# Fitting a helical minibinder to a phage tail terminator protein

How can a helix satisfy exposed backbone groups, cover hydrophobic side chains and pair with charges of both signs, all on one surface? That is the problem posed by this site on a phage tail terminator protein from Roseobacteraceae, where a helix, strands and loops meet.

Target sequence: MLAEVKARLEAQVPELDGRVGLAAEFTAILKDGRVPSGGVNAYVLPGTTTGVPAQTMGAGLFIQPVRRGVSVATFVQSTDARGQRALGRLDGFLADIQEALCGWAPGDEVGVFELSAERPAPSQRGLMAFVTEFRINDQLRIPT

Starting minibinder, 93 residues: SGQEKRMRKYLRKLIKELEEALDDPDYSVDELEKQFDEFMDKEEKRGEDDELFNDVALSIAQSIFMFRRSPTYGPEERLEFVQELLRILKALQ

Computed backbone of the complex, before any changes:
Amino acid sequence: MLAEVKARLEAQVPELDGRVGLAAEFTAILKDGRVPSGGVNAYVLPGTTTGVPAQTMGAGLFIQPVRRGVSVATFVQSTDARGQRALGRLDGFLADIQEALCGWAPGDEVGVFELSAERPAPSQRGLMAFVTEFRINDQLRIPT
Amino acid sequence: SGQEKRMRKYLRKLIKELEEALDDPDYSVDELEKQFDEFMDKEEKRGEDDELFNDVALSIAQSIFMFRRSPTYGPEERLEFVQELLRILKALQ
Repeated sequence: MLAEVKARLEAQVPELDGRVGLAAEFTAILKDGRVPSGGVNAYVLPGTTTGVPAQTMGAGLFIQPVRRGVSVATFVQSTDARGQRALGRLDGFLADIQEALCGWAPGDEVGVFELSAERPAPSQRGLMAFVTEFRINDQLRIPT
Repeated sequence: SGQEKRMRKYLRKLIKELEEALDDPDYSVDELEKQFDEFMDKEEKRGEDDELFNDVALSIAQSIFMFRRSPTYGPEERLEFVQELLRILKALQ
């Protein structure tokens, strides 16, 4: 799921220009407090998977509805104290991320991705940070 | 630095105001933005470049930006803004 989301963002959001990372690269950003290059950087992170009570137990198949979460963390370097230039770029970029994932499914999930939340994160060393959360309905299907 | 000291004072004041805003249905993000812009206008004239000041200022600007992106404006969105900004500002203390 995460690798497919990464590939989708790389294909659908040209401003990223291949600067899409996963959890390991995100952890390094948090530790070091820097991004590798200028421009917008994104990181695809695992979200929470939430189970819904199982609905079907017969016919040799366990079926449980689940909601799978994915987060996209976005970083932009600001050059001014109020971030006006960075925020102007971010508005369009955040819309592009939503358009890339909302209504799309990476595989044979039951549903498509839905926007769950967008929220800011604390800034560090002029680095602006945002988190966009998505959820998709799916099923666990286990032979019994 | 002097700018750091003034920002920490502003930060403490703002945190107290946001804590009160949790229970205030009439809290105005417009008034916060105006107050913040006035504070920033004064500080930018001084020509200082403090790291804490810049990070707090950017964090406030980011939160206002995200609030303005919301397609709806109502009590729930206002409360979420206050809660999120409080968490961010307390992390920056």

All structures and outcomes here are computed rather than measured, with each effect drawn from a comparison of predicted interfaces. Each variant is built on the best design so far and carries several changes, so explanations for individual changes are inferences.

## A61F + Q62L + I88V

Problem: Would A61F + Q62L + I88V be predicted to mature affinity?

Solution: No, it erodes predicted affinity. In the starting binder, Gln62 hydrogen-bonds to the backbone of target Ala121 and Ala129, Ala61 rests against target Arg82, and Ile88 meets target Pro120 and Pro122. The variant cannot be placed reliably. Leucine cannot make those side-chain hydrogen bonds, and phenylalanine may crowd the Arg82 loop.

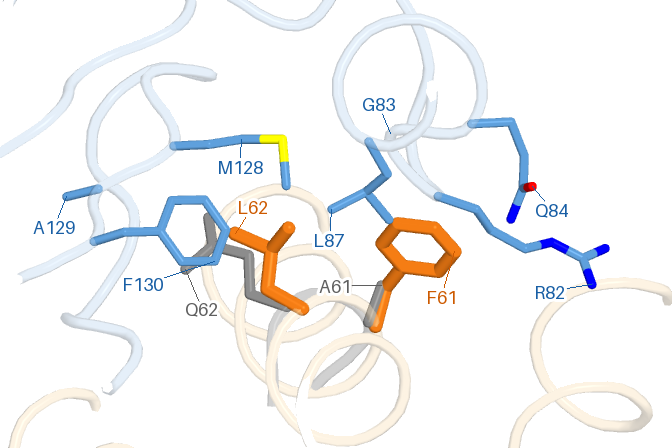
Q62L and A61F overlaid on the earlier pose, with old side chains gray, new ones orange, and target residues including Arg82, Met128 and Phe130 blue. The close-ups each come from a single predicted structure, whose polar contacts are dashed; the discussion ignores those that don't recur across predictions.

## D37N + E51R + L92K

Problem: Should I expect D37N + E51R + L92K to boost binding?

Solution: No, expect a decline. No dependable complex emerges, but charge offers a possible reason. D37N neutralizes a salt-bridge partner of target Arg82, E51R puts a positive charge near target Arg125, and L92K adds another where leucine covers target Pro122.

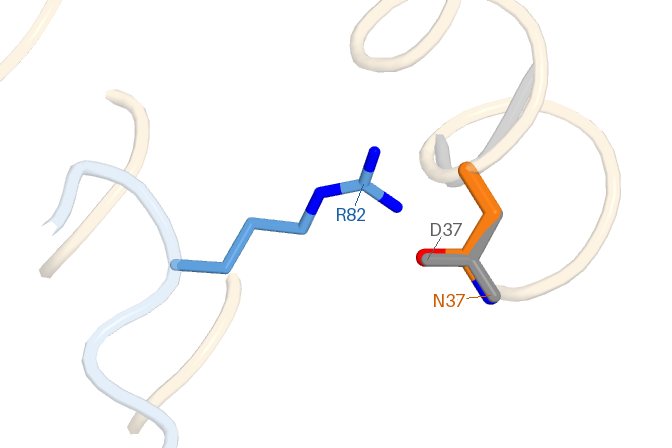
D37N overlaid on the earlier pose beside target Arg82.

## S63A + F65M + R78I

Problem: Is S63A + F65M + R78I predicted to strengthen or weaken binding?

Solution: It is predicted to weaken it, and the binding mode becomes uncertain. Binder Phe65 ordinarily lies among target Leu87, Leu90, Leu94 and Phe130, a hydrophobic patch that flexible methionine may fill less well. Binder Ser63 and Arg78 have little target contact to lose.

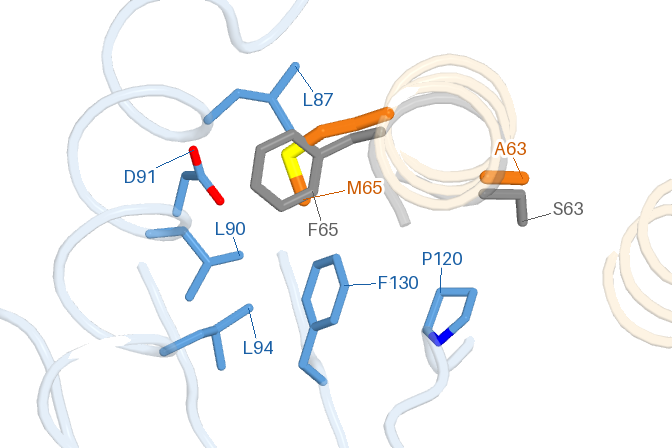
F65M and S63A with target Leu87, Leu90, Leu94, Pro120 and Phe130.

## D55T + Q62Y + M66R

Problem: Is D55T + Q62Y + M66R modelled to bind more tightly than the best design so far?

Solution: No, modelled binding is far weaker, with no trustworthy placement. Before the changes, binder Asp55 hydrogen-bonds to the backbone of target Arg125 and Gly126, and binder Met66 lies against target Pro120 and Phe130. Threonine may fall short of that loop, arginine brings charge to a nonpolar contact, and tyrosine probably cannot reproduce the bonds of binder Gln62.

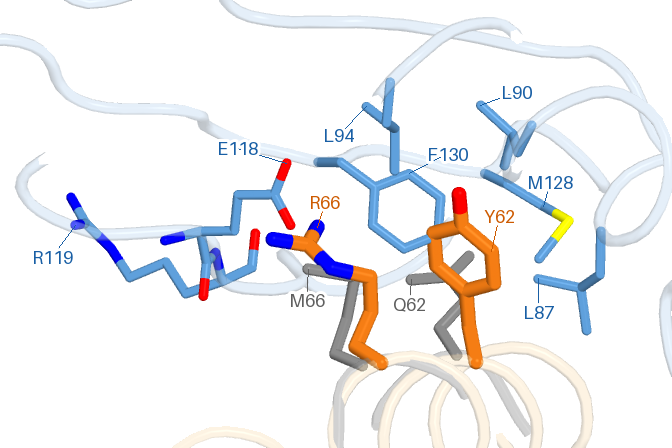
Q62Y and M66R overlaid on the earlier pose near target Glu118, Arg119, Met128 and Phe130.

## A61S + Q62S + P75V

Problem: Would A61S + Q62S + P75V be predicted to bind less well than the best design so far?

Solution: No, far better binding is predicted. Binder Ser61 keeps alanine's contact with target Arg82 and adds a hydrogen bond to its backbone. Nearby, binder Phe36 reaches that arginine, while binder Ala57 touches target Ala81 and binder Leu58 bonds to it backbone to backbone.

Binder Ser62 gives up glutamine's hydrogen bonds but still touches target Phe130, and binder Val75 makes no lasting contact. A closer fit to the Arg82 loop plausibly explains the gain. All three changes are carried forward.

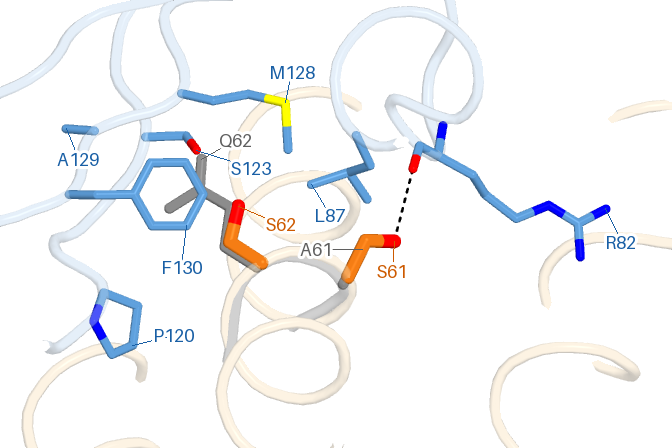
Q62S and A61S with target Arg82, Met128, Ala129 and Phe130.

## S28D + S62Q + L92F

Problem: Would S28D + S62Q + L92F be expected to mature affinity?

Solution: No, predicted affinity falls sharply. Binder Gln62 regains its backbone bonds and adds a bond to target Ser123. Binder Phe92 meets target Pro122 as leucine does, and binder Asp28 has no stable contact. Although binder Phe36 leaves target Arg82, the contacts do not explain so large a loss.

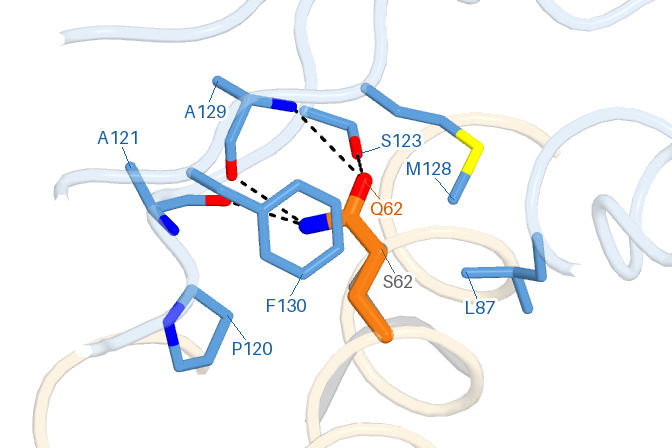
S62Q with target Ala121, Ser123, Ala129 and Phe130.

## M40E + L58G + S61E

Problem: Should I expect a boost in binding from M40E + L58G + S61E?

Solution: No, expect essentially no change. M40E and L58G remove packing around target Ala81 and Arg82, and binder Asp37 loses its salt bridge. In apparent compensation, binder Glu61 hydrogen-bonds to target Ser78 and lies against Met128, while binder Ser62 bonds to the backbone of target Ala129. The changes are not kept.

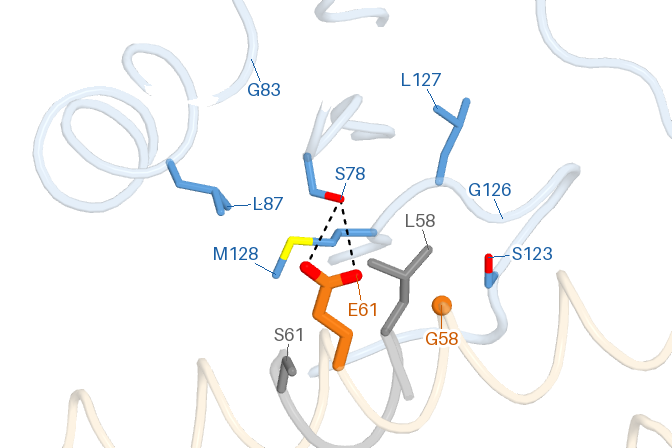
L58G and S61E with target Ser78, Ser123, Gly126 and Met128.

## E44Y + S61Y + E84A

Problem: Is E44Y + S61Y + E84A predicted to strengthen or weaken binding?

Solution: It is predicted to weaken it. Binder Tyr44 trades a salt bridge with target Arg82 for contact with Ala81, and binder Tyr61 loses serine's bond to the Arg82 backbone. E84A removes only a glancing contact. Aromatic bulk seems a poor substitute for polar pairing here, even with a new salt bridge between binder Glu51 and target Arg125.

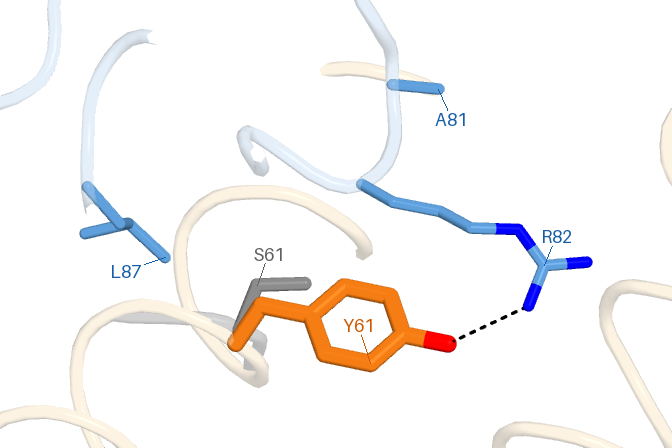
S61Y with target Ala81, Arg82 and Leu87.

## D37P + D41S + F65Y

Problem: Is D37P + D41S + F65Y computed to bind more tightly than the best design so far?

Solution: No, computed binding is weaker. Binder positions 37 and 41 lose their salt bridges to target Arg82, though Ser41 still hydrogen-bonds to it, and proline may strain the helix. Binder Tyr65 gains hydrogen bonds to target Asp91 but loses contact with Leu94. The missing acids are a plausible cause.

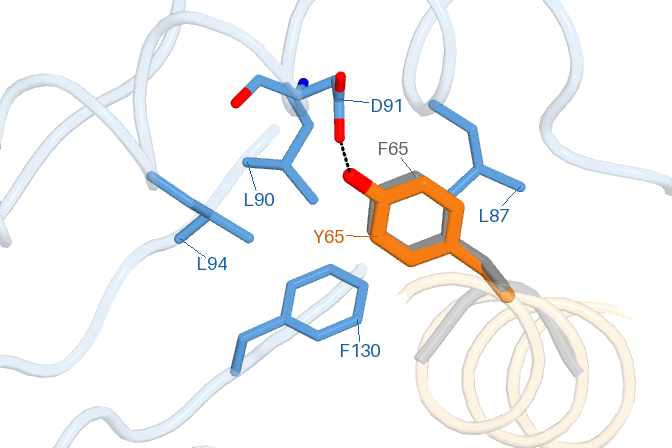
F65Y with target Leu87, Leu90, Asp91, Leu94 and Phe130.

## D41E + R69S + L92K

Problem: Would one anticipate poorer predicted binding from D41E + R69S + L92K?

Solution: Yes, far weaker binding is predicted, and no convincing arrangement is found. In the best design so far, binder Arg69 bridges target Asp91 and Glu118 and lies against Leu94. Serine has neither the reach nor the charge for this. D41E preserves its charge, while lysine beside target Pro122 may add to the cost.

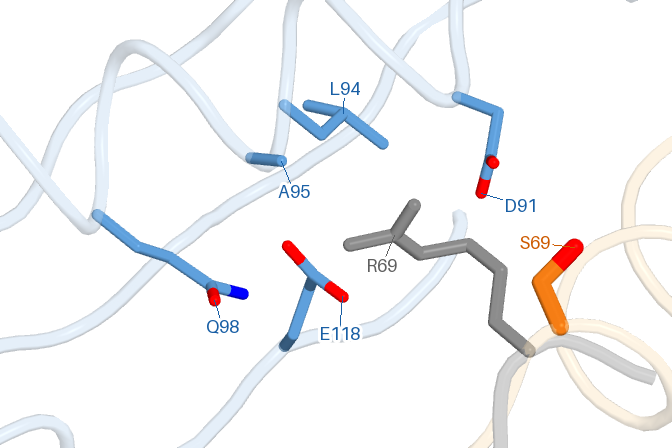
R69S overlaid on the earlier pose near target Asp91, Leu94 and Glu118.

## D37Q + S61H + I88W

Problem: Would D37Q + S61H + I88W be predicted to mature affinity?

Solution: No, it greatly erodes predicted affinity, and the binder shifts. Its Gln37 and His61 lie by target Gln84 instead of Arg82, its Asp41 loses a salt bridge, and its Trp88 meets target Pro122 and Met128 while leaving Pro120 and Ala121. The larger side chains may not fit the earlier orientation.

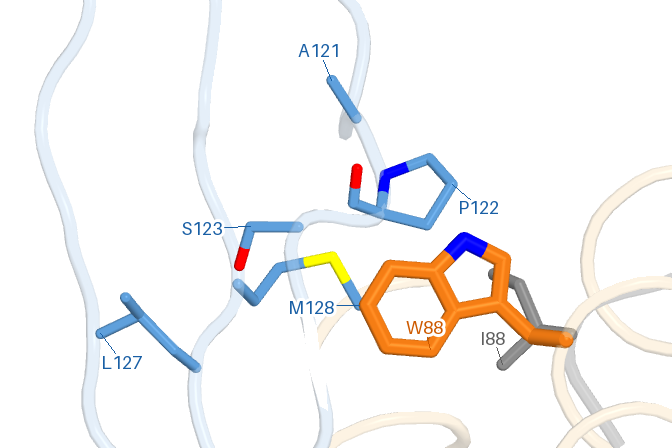
I88W, with the old binder overlaid on the new pose, near target Ala121, Pro122 and Met128.

## D55R + M66V + R69K

Problem: Should I expect D55R + M66V + R69K to improve binding?

Solution: No, expect a steep decline. With no reliable structure, only the old contacts offer clues. D55R reverses a charge beside target Arg125, valine has less reach than methionine toward target Pro120 and Phe130, and lysine may not span target Asp91 and Glu118 as arginine's broad guanidinium group does.

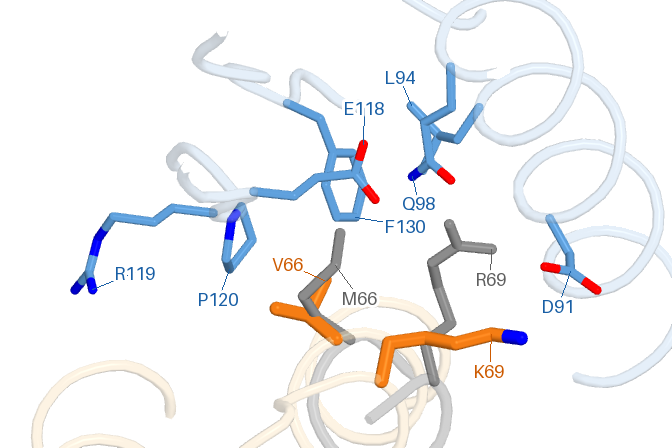
M66V and R69K with target Asp91, Glu118, Pro120 and Phe130.

## F36W + S63T + R69M

Problem: Is F36W + S63T + R69M predicted to strengthen or weaken binding?

Solution: It is predicted to weaken it greatly, leaving the binder's position unresolved. Methionine mimics the nonpolar stem of binder Arg69 but cannot form salt bridges with target Asp91 and Glu118. Extra bulk from F36W near target Arg82, or S63T near target Pro120, could also contribute.

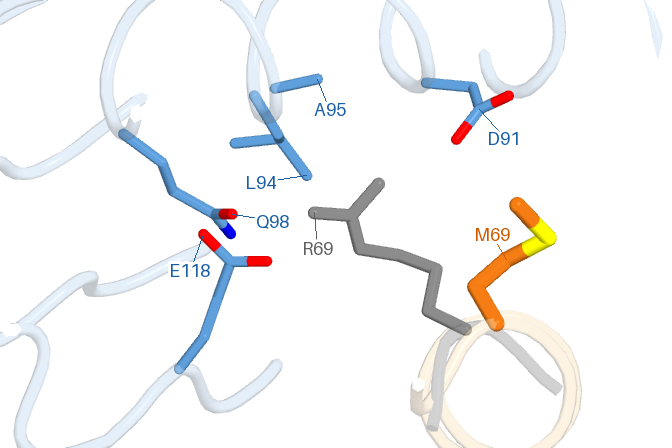
R69M with target Asp91, Leu94 and Glu118.

## S28N + S62Q + R78M

Problem: Is S28N + S62Q + R78M modelled to bind more tightly than the best design so far?

Solution: Yes, modelled binding is tighter. Binder Gln62 again bonds to the backbone of target Ala121 and Ala129 and lies against Met128 and Phe130. Binder Ser70 and Thr72 engage target Glu118 and Ala117, respectively, although some contacts at target Ala81 and Arg82 lapse. Binder Asn28 and Met78 make no persistent contact.

S62Q also appears in the much poorer S28D + S62Q + L92F, so the accompanying changes evidently matter, in ways the contacts leave unclear. S28N + S62Q + R78M becomes the best design so far.

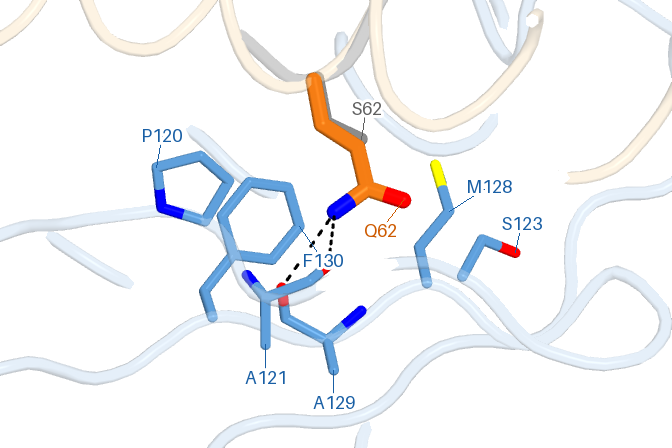
S62Q with target Ala121, Met128, Ala129 and Phe130.

## F65Y + S70K + E84N

Problem: Would F65Y + S70K + E84N be expected to bind less well than the best design so far?

Solution: No, comparable binding is predicted. Binder Tyr65 retains most of the ring's packing and hydrogen-bonds to target Asp91. That may offset binder Lys70 and Asn84 drawing away from target Glu118 and Pro122, and binder Arg69 losing its bond to the Asp91 backbone. The changes are not kept.

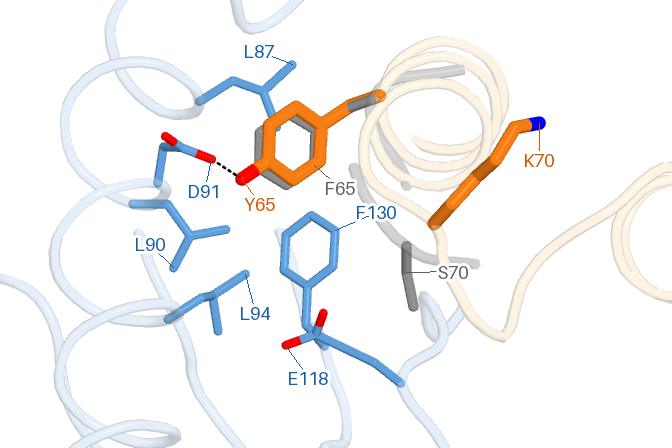
F65Y and S70K with target Asp91, Leu94, Glu118 and Phe130.

## Q62L + M66Y + F81E

Problem: Would Q62L + M66Y + F81E be expected to mature affinity?

Solution: No, predicted affinity declines. Binder Leu62 keeps nonpolar contacts but forfeits the backbone bonds. Binder Tyr66 reaches target Leu94 and may crowd binder Phe65, which loses target Phe130. F81E puts a charge against target Ala121 and Pro122 and gives up Pro120. Any of these could contribute.

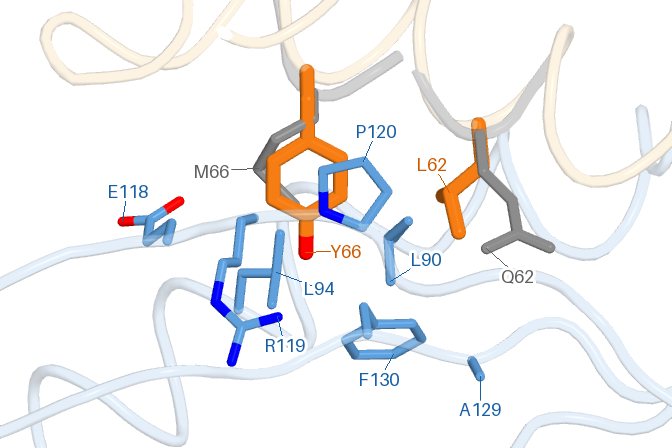
Q62L and M66Y with target Leu94, Pro120, Ala129 and Phe130.

## S28N + A61S + P75V + R78M

The best design overall carries these four changes, with binder position 62 back at glutamine. It is predicted to bind far better than the start, through a confidently modelled interface.

Final sequence: SGQEKRMRKYLRKLIKELEEALDDPDYNVDELEKQFDEFMDKEEKRGEDDELFNDVALSISQSIFMFRRSPTYGVEEMLEFVQELLRILKALQ

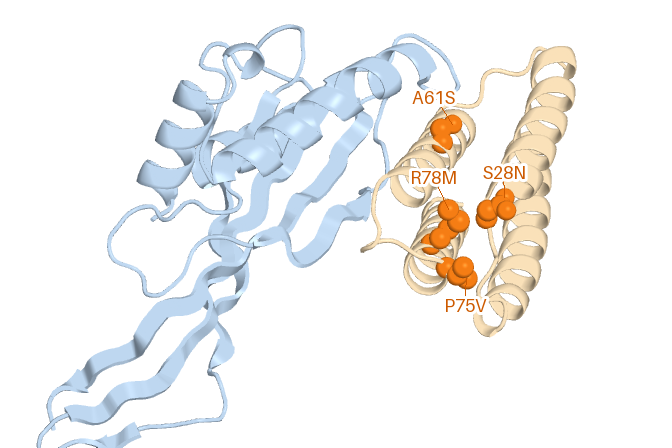
The final complex, with the target pale blue, the binder pale orange and side chains that differ from the start as orange spheres.

## What this target wants from a binder

The predictions favor an interface centered on the binder's third helix. Binder Arg69 pairs with target Asp91 and Glu118, and every variant replacing it fares far worse, even with lysine. Binder position 65 suits an aromatic ring against the target's leucine patch, with tyrosine tolerated in one setting. Binder Asp55 holds the backbone of the target's Arg125 loop and binder Met66 covers target Pro120 and Phe130, though neither is tested alone.

Polar side chains are favored where the target's backbone is exposed: serine at binder position 61, and glutamine or serine at 62, depending on the other changes. Acids at binder positions 37, 41 and 44 surround target Arg82, while nonpolar residues at binder positions 81 and 88 cover target Pro122.

The predictions argue against rings at binder position 61, leucine or tyrosine at 62, lysine or phenylalanine at 92, and stripping the acids around target Arg82. Each warning rests on changes made in combination.